# Substitutions in a minibinder against a Trm112 family protein

Target, a Trm112 family protein from unclassified Nitrososphaerota: MNKKMIEILACPIDKHFPLELFELVSKGEVVSEGIIFCTKCSRFYPIIDEIPDMLPDELRDKNQHIEFLKKYKDDLPSKIVNEGLPWHL

Starting minibinder, 63 residues: QSVADQMADMLKIIAERPEVSEEQYQELKSAYDAVKNLADNDPKALKVAHWIEAVLIFLELNQ

The two are predicted to dock like this:
């Protein structure tokens, strides 16, 4: 995902703007792994292989996203890792 | 190149200029409809459709 995309994304659940971007792996302006976070509802949307997963809760891959949080737990704030939705560590 | 890849490329172009024209908005709506129709058979297409939807929600509220 180009990091400038954060400027034109709204939360798909509560329509909140702006969203927060946490870059974990980047190549120039492209975020290959990261987190998009909604401060209003506390939902996080992982970026994996340059594509944000902004699916509704019931369509998301829980195991993949839990393992993603485990991988980056020391690089992400507690509001995401321990309190984020739809699930956390 | 898949439809999902084509739509992701369009999103890259739009991201270079955060001010989206009415023409680009209509292209995004058409892209959303096209990708959504393919999503049942392509998990990548499904993620791209919901990515486009998040952009459309922003544009409808801020345009």
């Amino acid at each position: 995902m180009n990091k400038k995309m954060i400027e034109i994304l709204a939360c798909p659940i509560d329509k909140h703007f702006p969203l927060e971007l946490f870059e974990l792996v980047s190549k120039g302006e492209v975020v290959s792994e990261g987190i998009i976070f909604c401060t209003k509802c506390s939902r996080f949307y992982p970026i994996i292989d340059e594509i944000p997963d902004m699916l509704p809760d019931e369509l998301r891959d829980k195991n993949q996203h839990i393992e993603f949080l485990k991988k980056y737990k020391d690089d992400l704030p507690s509001k995401i890792v321990n309190e984020g939705l739809p699930w956390h560590l | 190149q898949s439809v999902a890849d084509q739509m992701a490329d369009m999103l890259k172009i739009i991201a270079e200029r955060p001010e989206v024209s009415e023409e680009q908005y209509q292209e995004l709506k058409s892209a959303y409809d096209a990708v959504k129709n393919l999503a049942d058979n392509d998990p990548k297409a499904l993620k791209v459709a919901h990515w486009i939807e998040a952009v459309l929600i922003f544009l409808e509220l801020n345009q």

The site on the target comprised an N-terminal stretch, with helical Met5 and Ile8 followed by a loop carrying Leu9, Ala10, Pro12 and Phe17, and a second loop from Glu50 to Pro56. It was largely hydrophobic, with charged residues such as Lys4 and Asp53 interspersed. The starting binder engaged it mainly through helix 3, including Lys47, His50, Trp51, Ala54, Ile57 and Phe58, with support from Leu11 and Ala15 of helix 1.

All structures and binding effects described here were computed, not measured. Each trial made substitutions in the working design, meaning the best binder up to that point.

## Trial 1: p.Ile14Val/p.Ala54Glu/p.Ile57Leu

With p.Ile14Val/p.Ala54Glu/p.Ile57Leu, predicted binding was much weaker, and the starting design was retained. The variant could not be placed reliably on the target. Originally, binder Ala54 had formed a backbone hydrogen bond with target Ala10 and rested against target Met54, while binder Ile57 lay on target Ala10, Pro12 and Lys15. Binder Ile14 had only grazed the site. A charged glutamate may have fitted poorly at such a close approach, although its effect was not isolated.

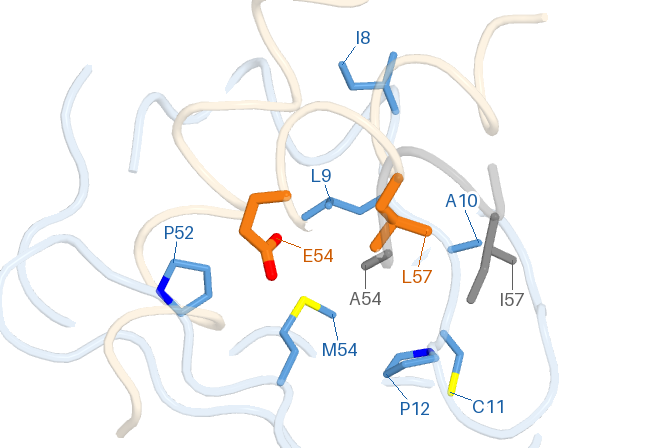
Substitutions p.Ile57Leu/p.Ala54Glu overlaid on the earlier pose, with old side chains gray, new ones orange, and target residues including Ala10, Pro12 and Met54 blue. Dashes in these pictures mark polar contacts in a single prediction; the text goes by what most predictions agree on, which may be fewer bonds.

## Trial 2: p.Pro18Val/p.Lys47Asp/p.Trp51Asn

The p.Pro18Val/p.Lys47Asp/p.Trp51Asn variant was predicted to bind far more weakly and was discarded. No dependable pose emerged. Binder Pro18, in a loop, had been peripheral, but Trp51 had covered target Met1, Met5, Ile51 and Pro52, and binder Lys47 had lain against target Asp53 and Leu55. Losing the aromatic surface and placing an acid beside another acid were both plausible costs.

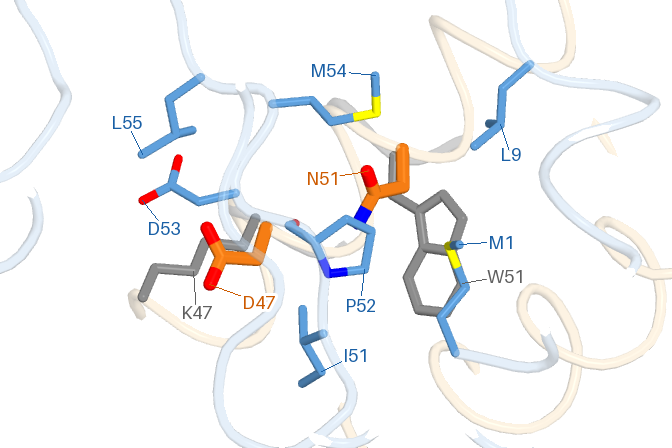
Substitutions p.Trp51Asn/p.Lys47Asp overlaid on the earlier pose, near target Met1, Pro52 and Asp53.

## Trial 3: p.Ala8Gln/p.Ala39Pro/p.Asn41Ser

The modelled interface improved with p.Ala8Gln/p.Ala39Pro/p.Asn41Ser, which became the working design. Binder Gln8, in helix 1, reached target Ile51 where alanine had made no stable contact, and binder Val48 joined it there. Binder loop positions 39 and 41 stayed off the target. The added packing may have helped, but an effect on loop shape could not be excluded.

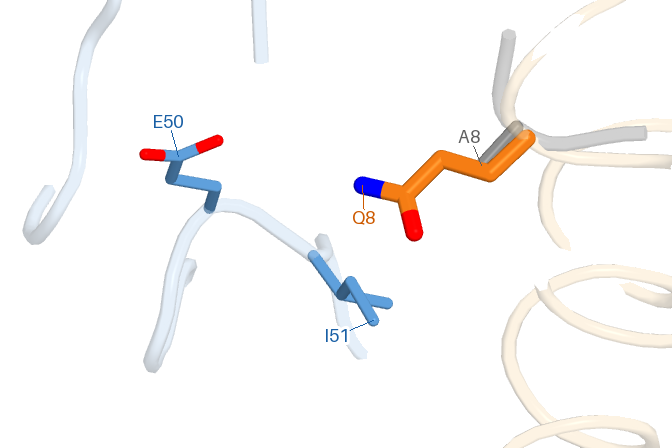
Substitution p.Ala8Gln beside target Glu50 and Ile51.

## Trial 4: p.Val48Ala

The predicted effect of p.Val48Ala, in helix 3, was negative, so valine was kept. Alanine lost the contact with target Ile51, and binder Lys44 and Leu46 lost their packing against target Ile51 and Leu55, respectively. The branched side chain probably helped seat this part of the helix.

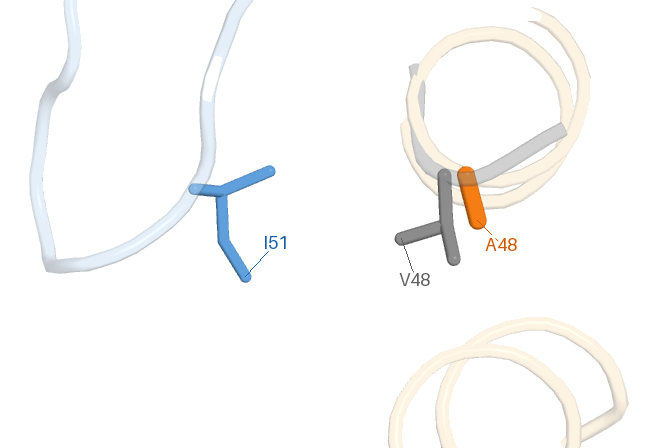
Substitution p.Val48Ala beside target Ile51.

## Trial 5: p.Lys47Asn/p.His50Ile/p.Ala54Leu

With p.Lys47Asn/p.His50Ile/p.Ala54Leu, the modelled interface deteriorated sharply, and the set was dropped. Binder Asn47 hydrogen-bonded to the backbone of target Pro52 and Met54, and binder Ile50 exchanged target Pro56 for Met54. Binder Leu54 touched target Pro12 but lost the backbone bond to Ala10. The pose shifted, which suggested that the new contacts came from displacement rather than a better fit.

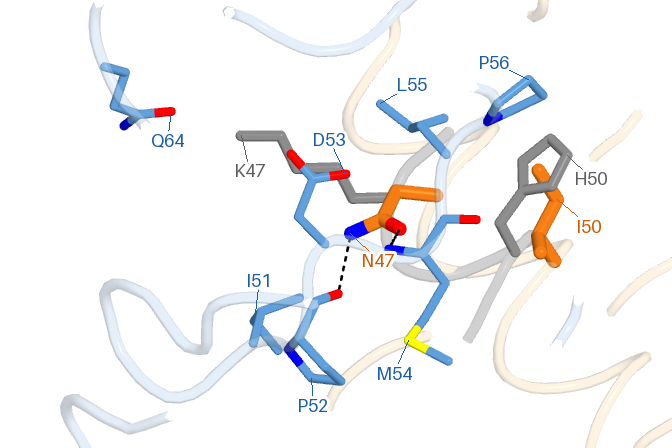
Substitutions p.Lys47Asn/p.His50Ile along target Ile51 to Pro56.

## Trial 6: p.Ala15Val/p.Lys47Arg

Predicted binding was essentially unchanged by p.Ala15Val/p.Lys47Arg, and the pair was not adopted. Binder Val15 added target Lys4 and Met5 to the Asn2 contact made by alanine, with no net benefit. Binder Arg47 lay against target Asp53 and Leu55 as lysine had, consistent with either long, basic side chain being tolerated.

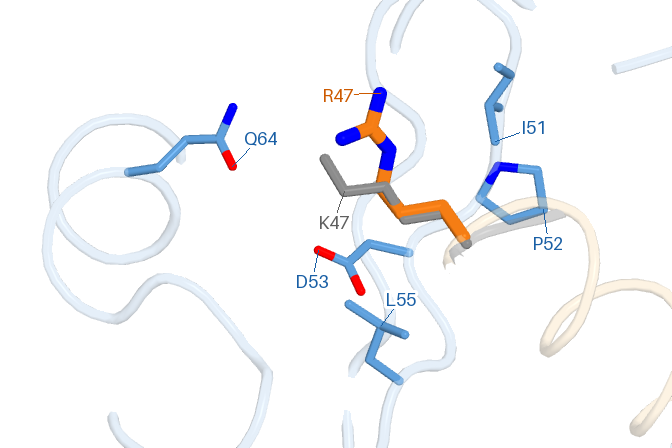
Substitution p.Lys47Arg near target Asp53 and Leu55.

## Trial 7: p.Lys47Arg/p.Phe58Trp

The predicted effect of p.Lys47Arg/p.Phe58Trp was about neutral, leaving the working design in place. Binder Arg47 again preserved the lysine contacts. Binder Trp58 kept those of phenylalanine with target Ile8, Leu9 and Phe17 and added a hydrogen bond to the target Glu7 backbone. Binder Leu61 and Asn62 also met target Phe17. The patch apparently accommodated a larger ring.

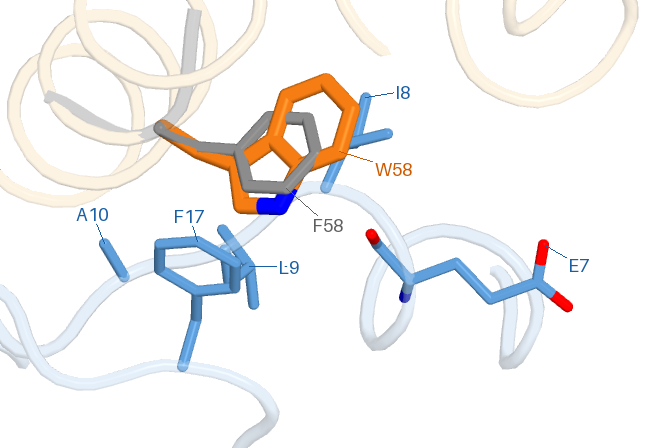
Substitution p.Phe58Trp among target Glu7, Ile8, Leu9 and Phe17.

## Trial 8: p.Tyr25Phe/p.Trp51Met/p.Ile52Leu

The combination p.Tyr25Phe/p.Trp51Met/p.Ile52Leu was expected to reduce affinity greatly and was rejected. Binder Met51 still touched target Met5 and Pro52 but no longer reached target Met1 or Ile51. A flexible chain probably replaced the broad indole ring poorly. Binder positions 25 (helix 2) and 52 (helix 3) had no lasting target contact, though they could have affected the fold.

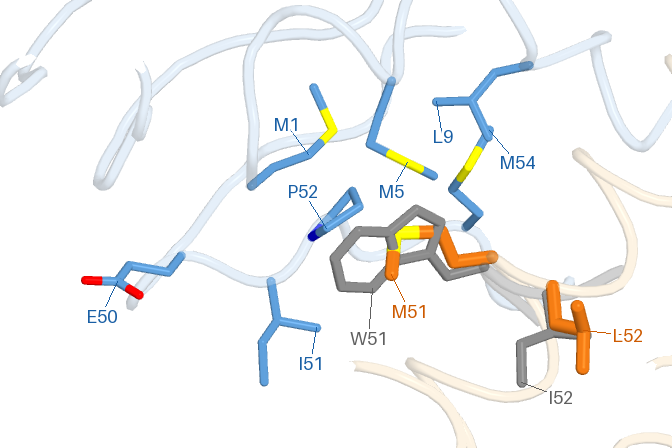
Substitutions p.Trp51Met/p.Ile52Leu near target Met1, Met5, Ile51 and Pro52.

## Trial 9: p.Gln8Leu/p.Pro18Gly

The p.Gln8Leu/p.Pro18Gly variant was predicted to bind more tightly and was carried forward. Binder Leu8 only brushed target Ile51, against which glutamine had packed, and binder position 18 made no persistent contact before or after. The contacts did not explain the gain.

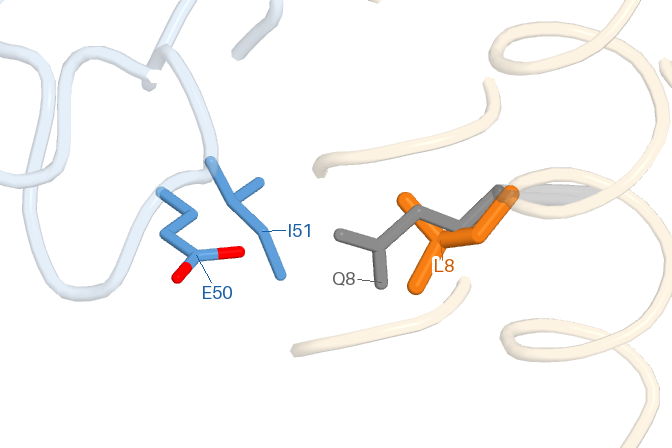
Substitution p.Gln8Leu beside target Glu50 and Ile51.

## Trial 10: p.Ala54Leu/p.Phe58Ala

Predicted binding was far weaker with p.Ala54Leu/p.Phe58Ala, and neither substitution was kept. Binder Leu54 again lacked the backbone bond to target Ala10, and binder Ile57 came away from target Ala10, Pro12 and Lys15. Binder Ala58 reduced the phenylalanine contacts to a faint touch on target Ile8. Both the added bulk and the missing ring may have contributed.

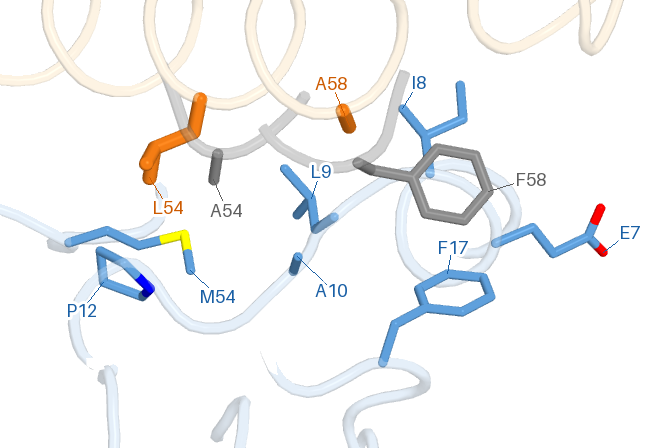
Substitutions p.Ala54Leu/p.Phe58Ala near target Ile8, Ala10, Pro12 and Phe17.

## Trial 11: p.Lys47Tyr/p.Val55Leu/p.Phe58Ile

The helix 3 set p.Lys47Tyr/p.Val55Leu/p.Phe58Ile had a strongly negative predicted effect and was set aside. Binder Tyr47 retained target Leu55 but lost Asp53. Binder Leu55 met target Ile8 more fully than valine had, and binder Ile58 added target Ala10 to the phenylalanine contacts. Extra aliphatic packing apparently did not offset the loss of a positive charge, a flat ring at position 58, or both.

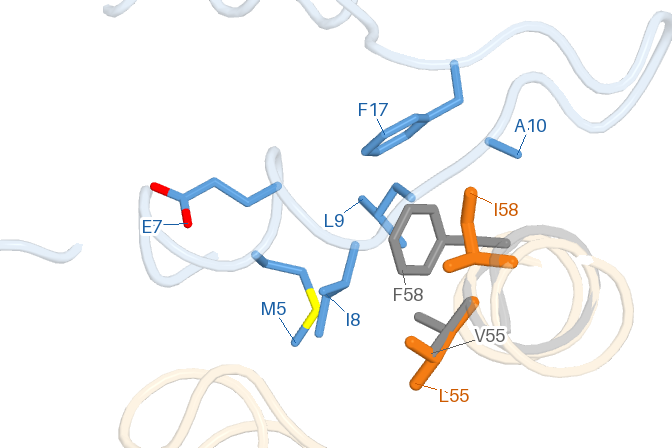
Substitutions p.Phe58Ile/p.Val55Leu near target Ile8, Leu9, Ala10 and Phe17.

## Trial 12: p.Pro43Ile

Predicted binding was stronger with p.Pro43Ile, which entered the working design. Binder Ile43, early in helix 3, packed against target Leu55, whereas proline had no regular partner. Elsewhere, binder Val20 and Gln24 gained contact with target Ile8, and Gln24 hydrogen-bonded to the target Lys4 backbone, while binder Ala15 and Val48 lost their contacts. The benefit may have come from the new hydrophobic pairing, this wider adjustment, or both.

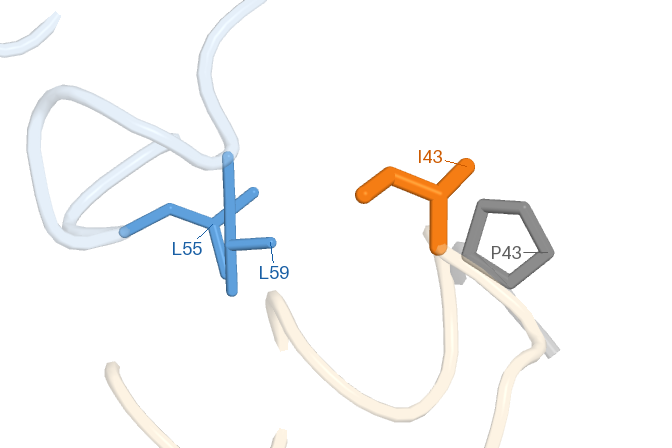
Substitution p.Pro43Ile beside target Leu55 and Leu59.

## Trial 13: p.Ala54Arg

On its own, p.Ala54Arg made the modelled interface deteriorate severely, so alanine stayed. Arginine touched target Pro12 and Met54, but the backbone bond to Ala10 disappeared, as did the packing of binder Ile57 on target Ala10 and Lys15. A new salt bridge from binder Glu23 to target Lys4 did not compensate. The long side chain probably held helix 3 away from the target loop.

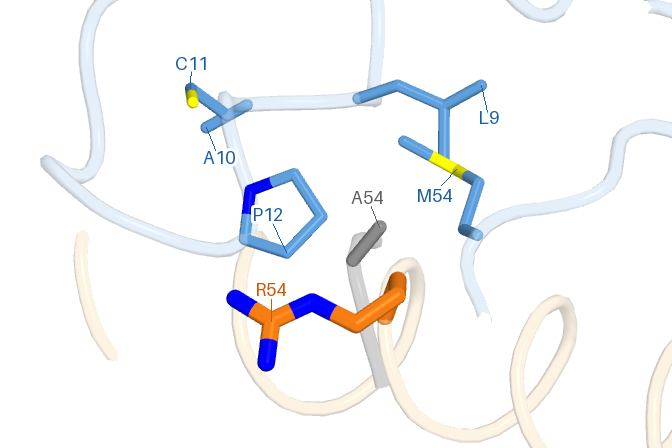
Substitution p.Ala54Arg among target Ala10, Pro12 and Met54.

## Trial 14: p.Glu23Met/p.Glu27Lys

The helix 2 variant p.Glu23Met/p.Glu27Lys was predicted to bind much more weakly and was not retained. Binder Glu27 had contacted target Met1, Asn2 and Met5 and hydrogen-bonded to the Asn2 backbone. Lysine did none of this, and binder Val20 and Gln24 also disengaged. Binder position 23 had no stable contact in either form, making the charge reversal the likelier, though unproven, cause.

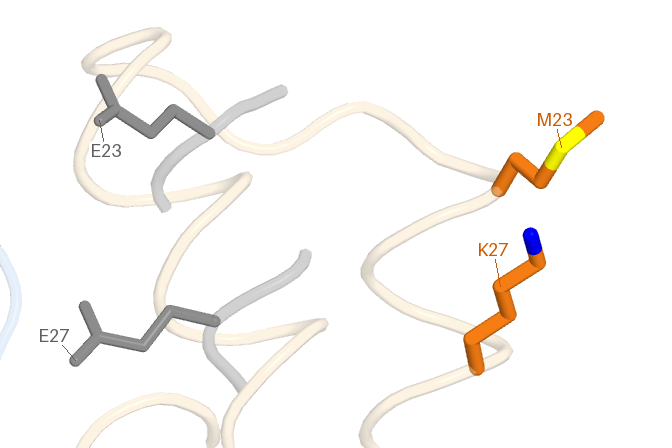
Substitutions p.Glu27Lys/p.Glu23Met, with the old binder overlaid on the new pose and no target residue near enough to draw.

## Trial 15: p.Glu27Asp/p.Leu28Arg/p.Leu46Asp

The set p.Glu27Asp/p.Leu28Arg/p.Leu46Asp was expected to reduce affinity substantially and was discarded. No reliable complex was obtained. Binder Leu28, in helix 2, had rested on target Met5, and binder Leu46 had skimmed target Leu55. Charges at these hydrophobic positions could have disturbed the interface or the fold, and the shorter binder Asp27 may have fallen short of target Asn2.

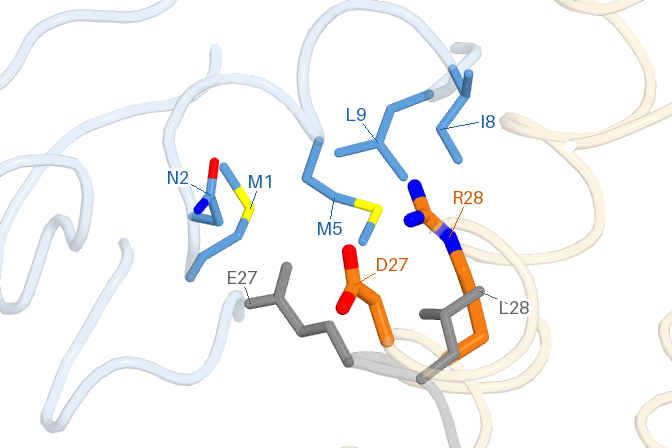
Substitutions p.Glu27Asp/p.Leu28Arg overlaid on the earlier pose, near target Met1, Asn2 and Met5.

## Trial 16: p.Glu27Tyr

With p.Glu27Tyr, predicted binding was weaker, and glutamate was retained. Tyrosine preserved the contacts with target Met1, Asn2 and Met5, including the backbone hydrogen bond, so these did not account for the decline. A negative charge may have been useful near the target's N-terminus.

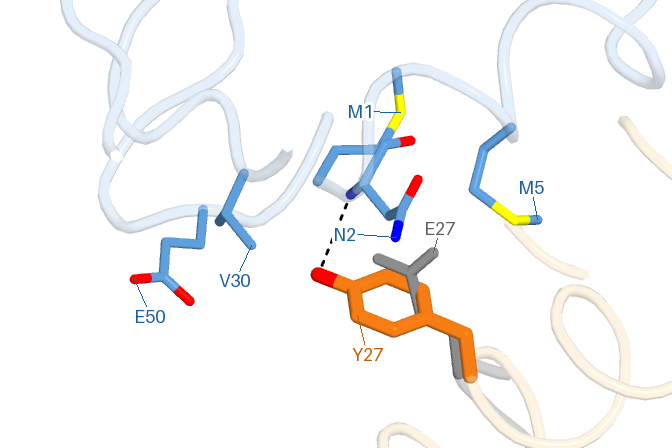
Substitution p.Glu27Tyr beside target Met1, Asn2 and Met5.

## Trial 17: p.Ala54Asp

The predicted effect of p.Ala54Asp was strongly negative, and it was rejected. Aspartate kept the backbone bond to target Ala10 and touched target Pro12 as well as Met54. Binder Val20 and Gln24 lost their contacts, while Ala15 and Val48 regained theirs. The hydrogen bond was therefore not sufficient, and a larger, charged group probably suited this tight, nonpolar space poorly.

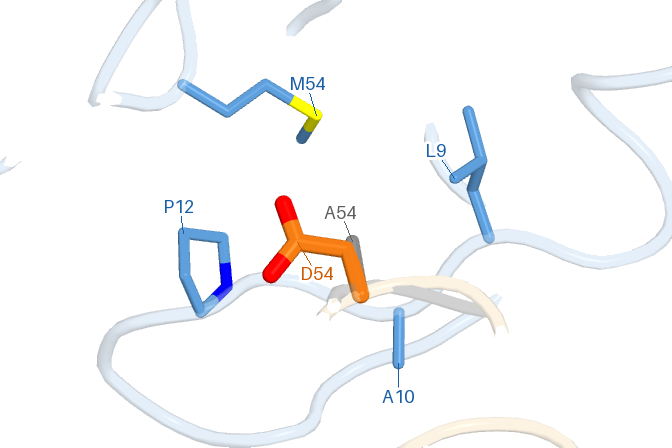
Substitution p.Ala54Asp among target Ala10, Pro12 and Met54.

## Trial 18: p.Leu46Ile/p.Phe58Leu/p.Leu61Phe

The modelled interface deteriorated with p.Leu46Ile/p.Phe58Leu/p.Leu61Phe, all in helix 3, and the working design stood. Binder position 46 remained marginal to target Leu55, and binder position 61 stayed on target Lys15. Binder Leu58 contacted target Ile8, Leu9, Ala10 and Phe17, as isoleucine had. This was consistent with a preference for an aromatic ring, although the contacts alone showed no deficit.

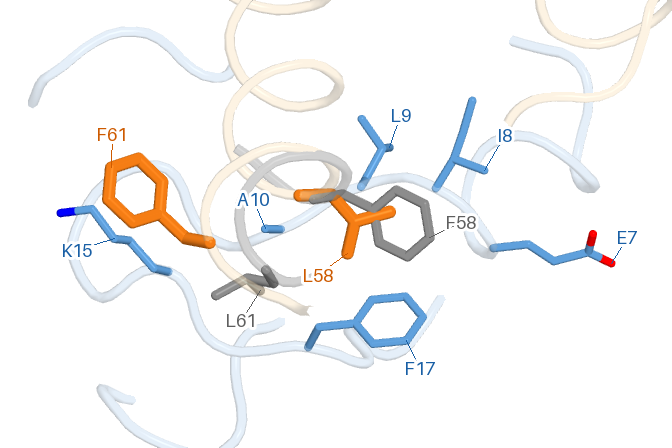
Substitutions p.Phe58Leu/p.Leu61Phe near target Ile8, Leu9, Lys15 and Phe17.

## Final design: p.Ala8Leu/p.Pro18Gly/p.Ala39Pro/p.Asn41Ser/p.Pro43Ile

The best design was the one from trial 12, which incorporated the changes from trials 3 and 9. It was predicted to bind much more tightly than the starting design, and its interface was modelled with confidence.

Final sequence: QSVADQMLDMLKIIAERGEVSEEQYQELKSAYDAVKNLPDSDIKALKVAHWIEAVLIFLELNQ

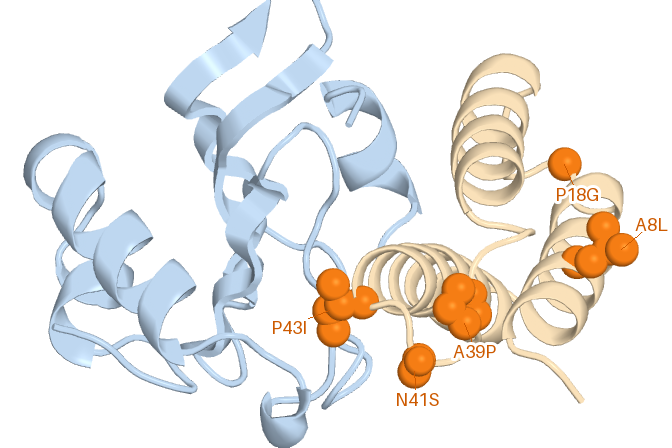
The final complex, with the target pale blue, the binder pale orange, and side chains that differ from the start as orange spheres.

## What the predictions favored

Binder helix 3 carried most of the interface. The clearest preference was for a small residue at position 54, where alanine lay against target Met54 and bonded to the target Ala10 backbone. Every variant with a larger residue there fared far worse, including the single arginine and aspartate substitutions.

On either side, the predictions favored aromatic residues: binder Trp51 over target Met1, Met5 and Pro52, and phenylalanine or tryptophan at binder position 58 over target Ile8, Leu9 and Phe17. They also favored lysine or arginine at binder position 47, where the final lysine formed a salt bridge with target Asp53. These three preferences were inferred from combined substitutions. Isoleucine at binder position 43, against target Leu55, was favorable on its own.

Binder helix 2 engaged the target's N-terminal stretch, with Gln24 and Glu27 hydrogen-bonding to its backbone and Leu28 covering target Met5. The predictions argued against replacing binder Glu27, trimming Val48 or enlarging Ala54 and, less directly, against removing the aromatic rings or putting charges at hydrophobic positions. Additional contacts alone were a poor guide to predicted affinity.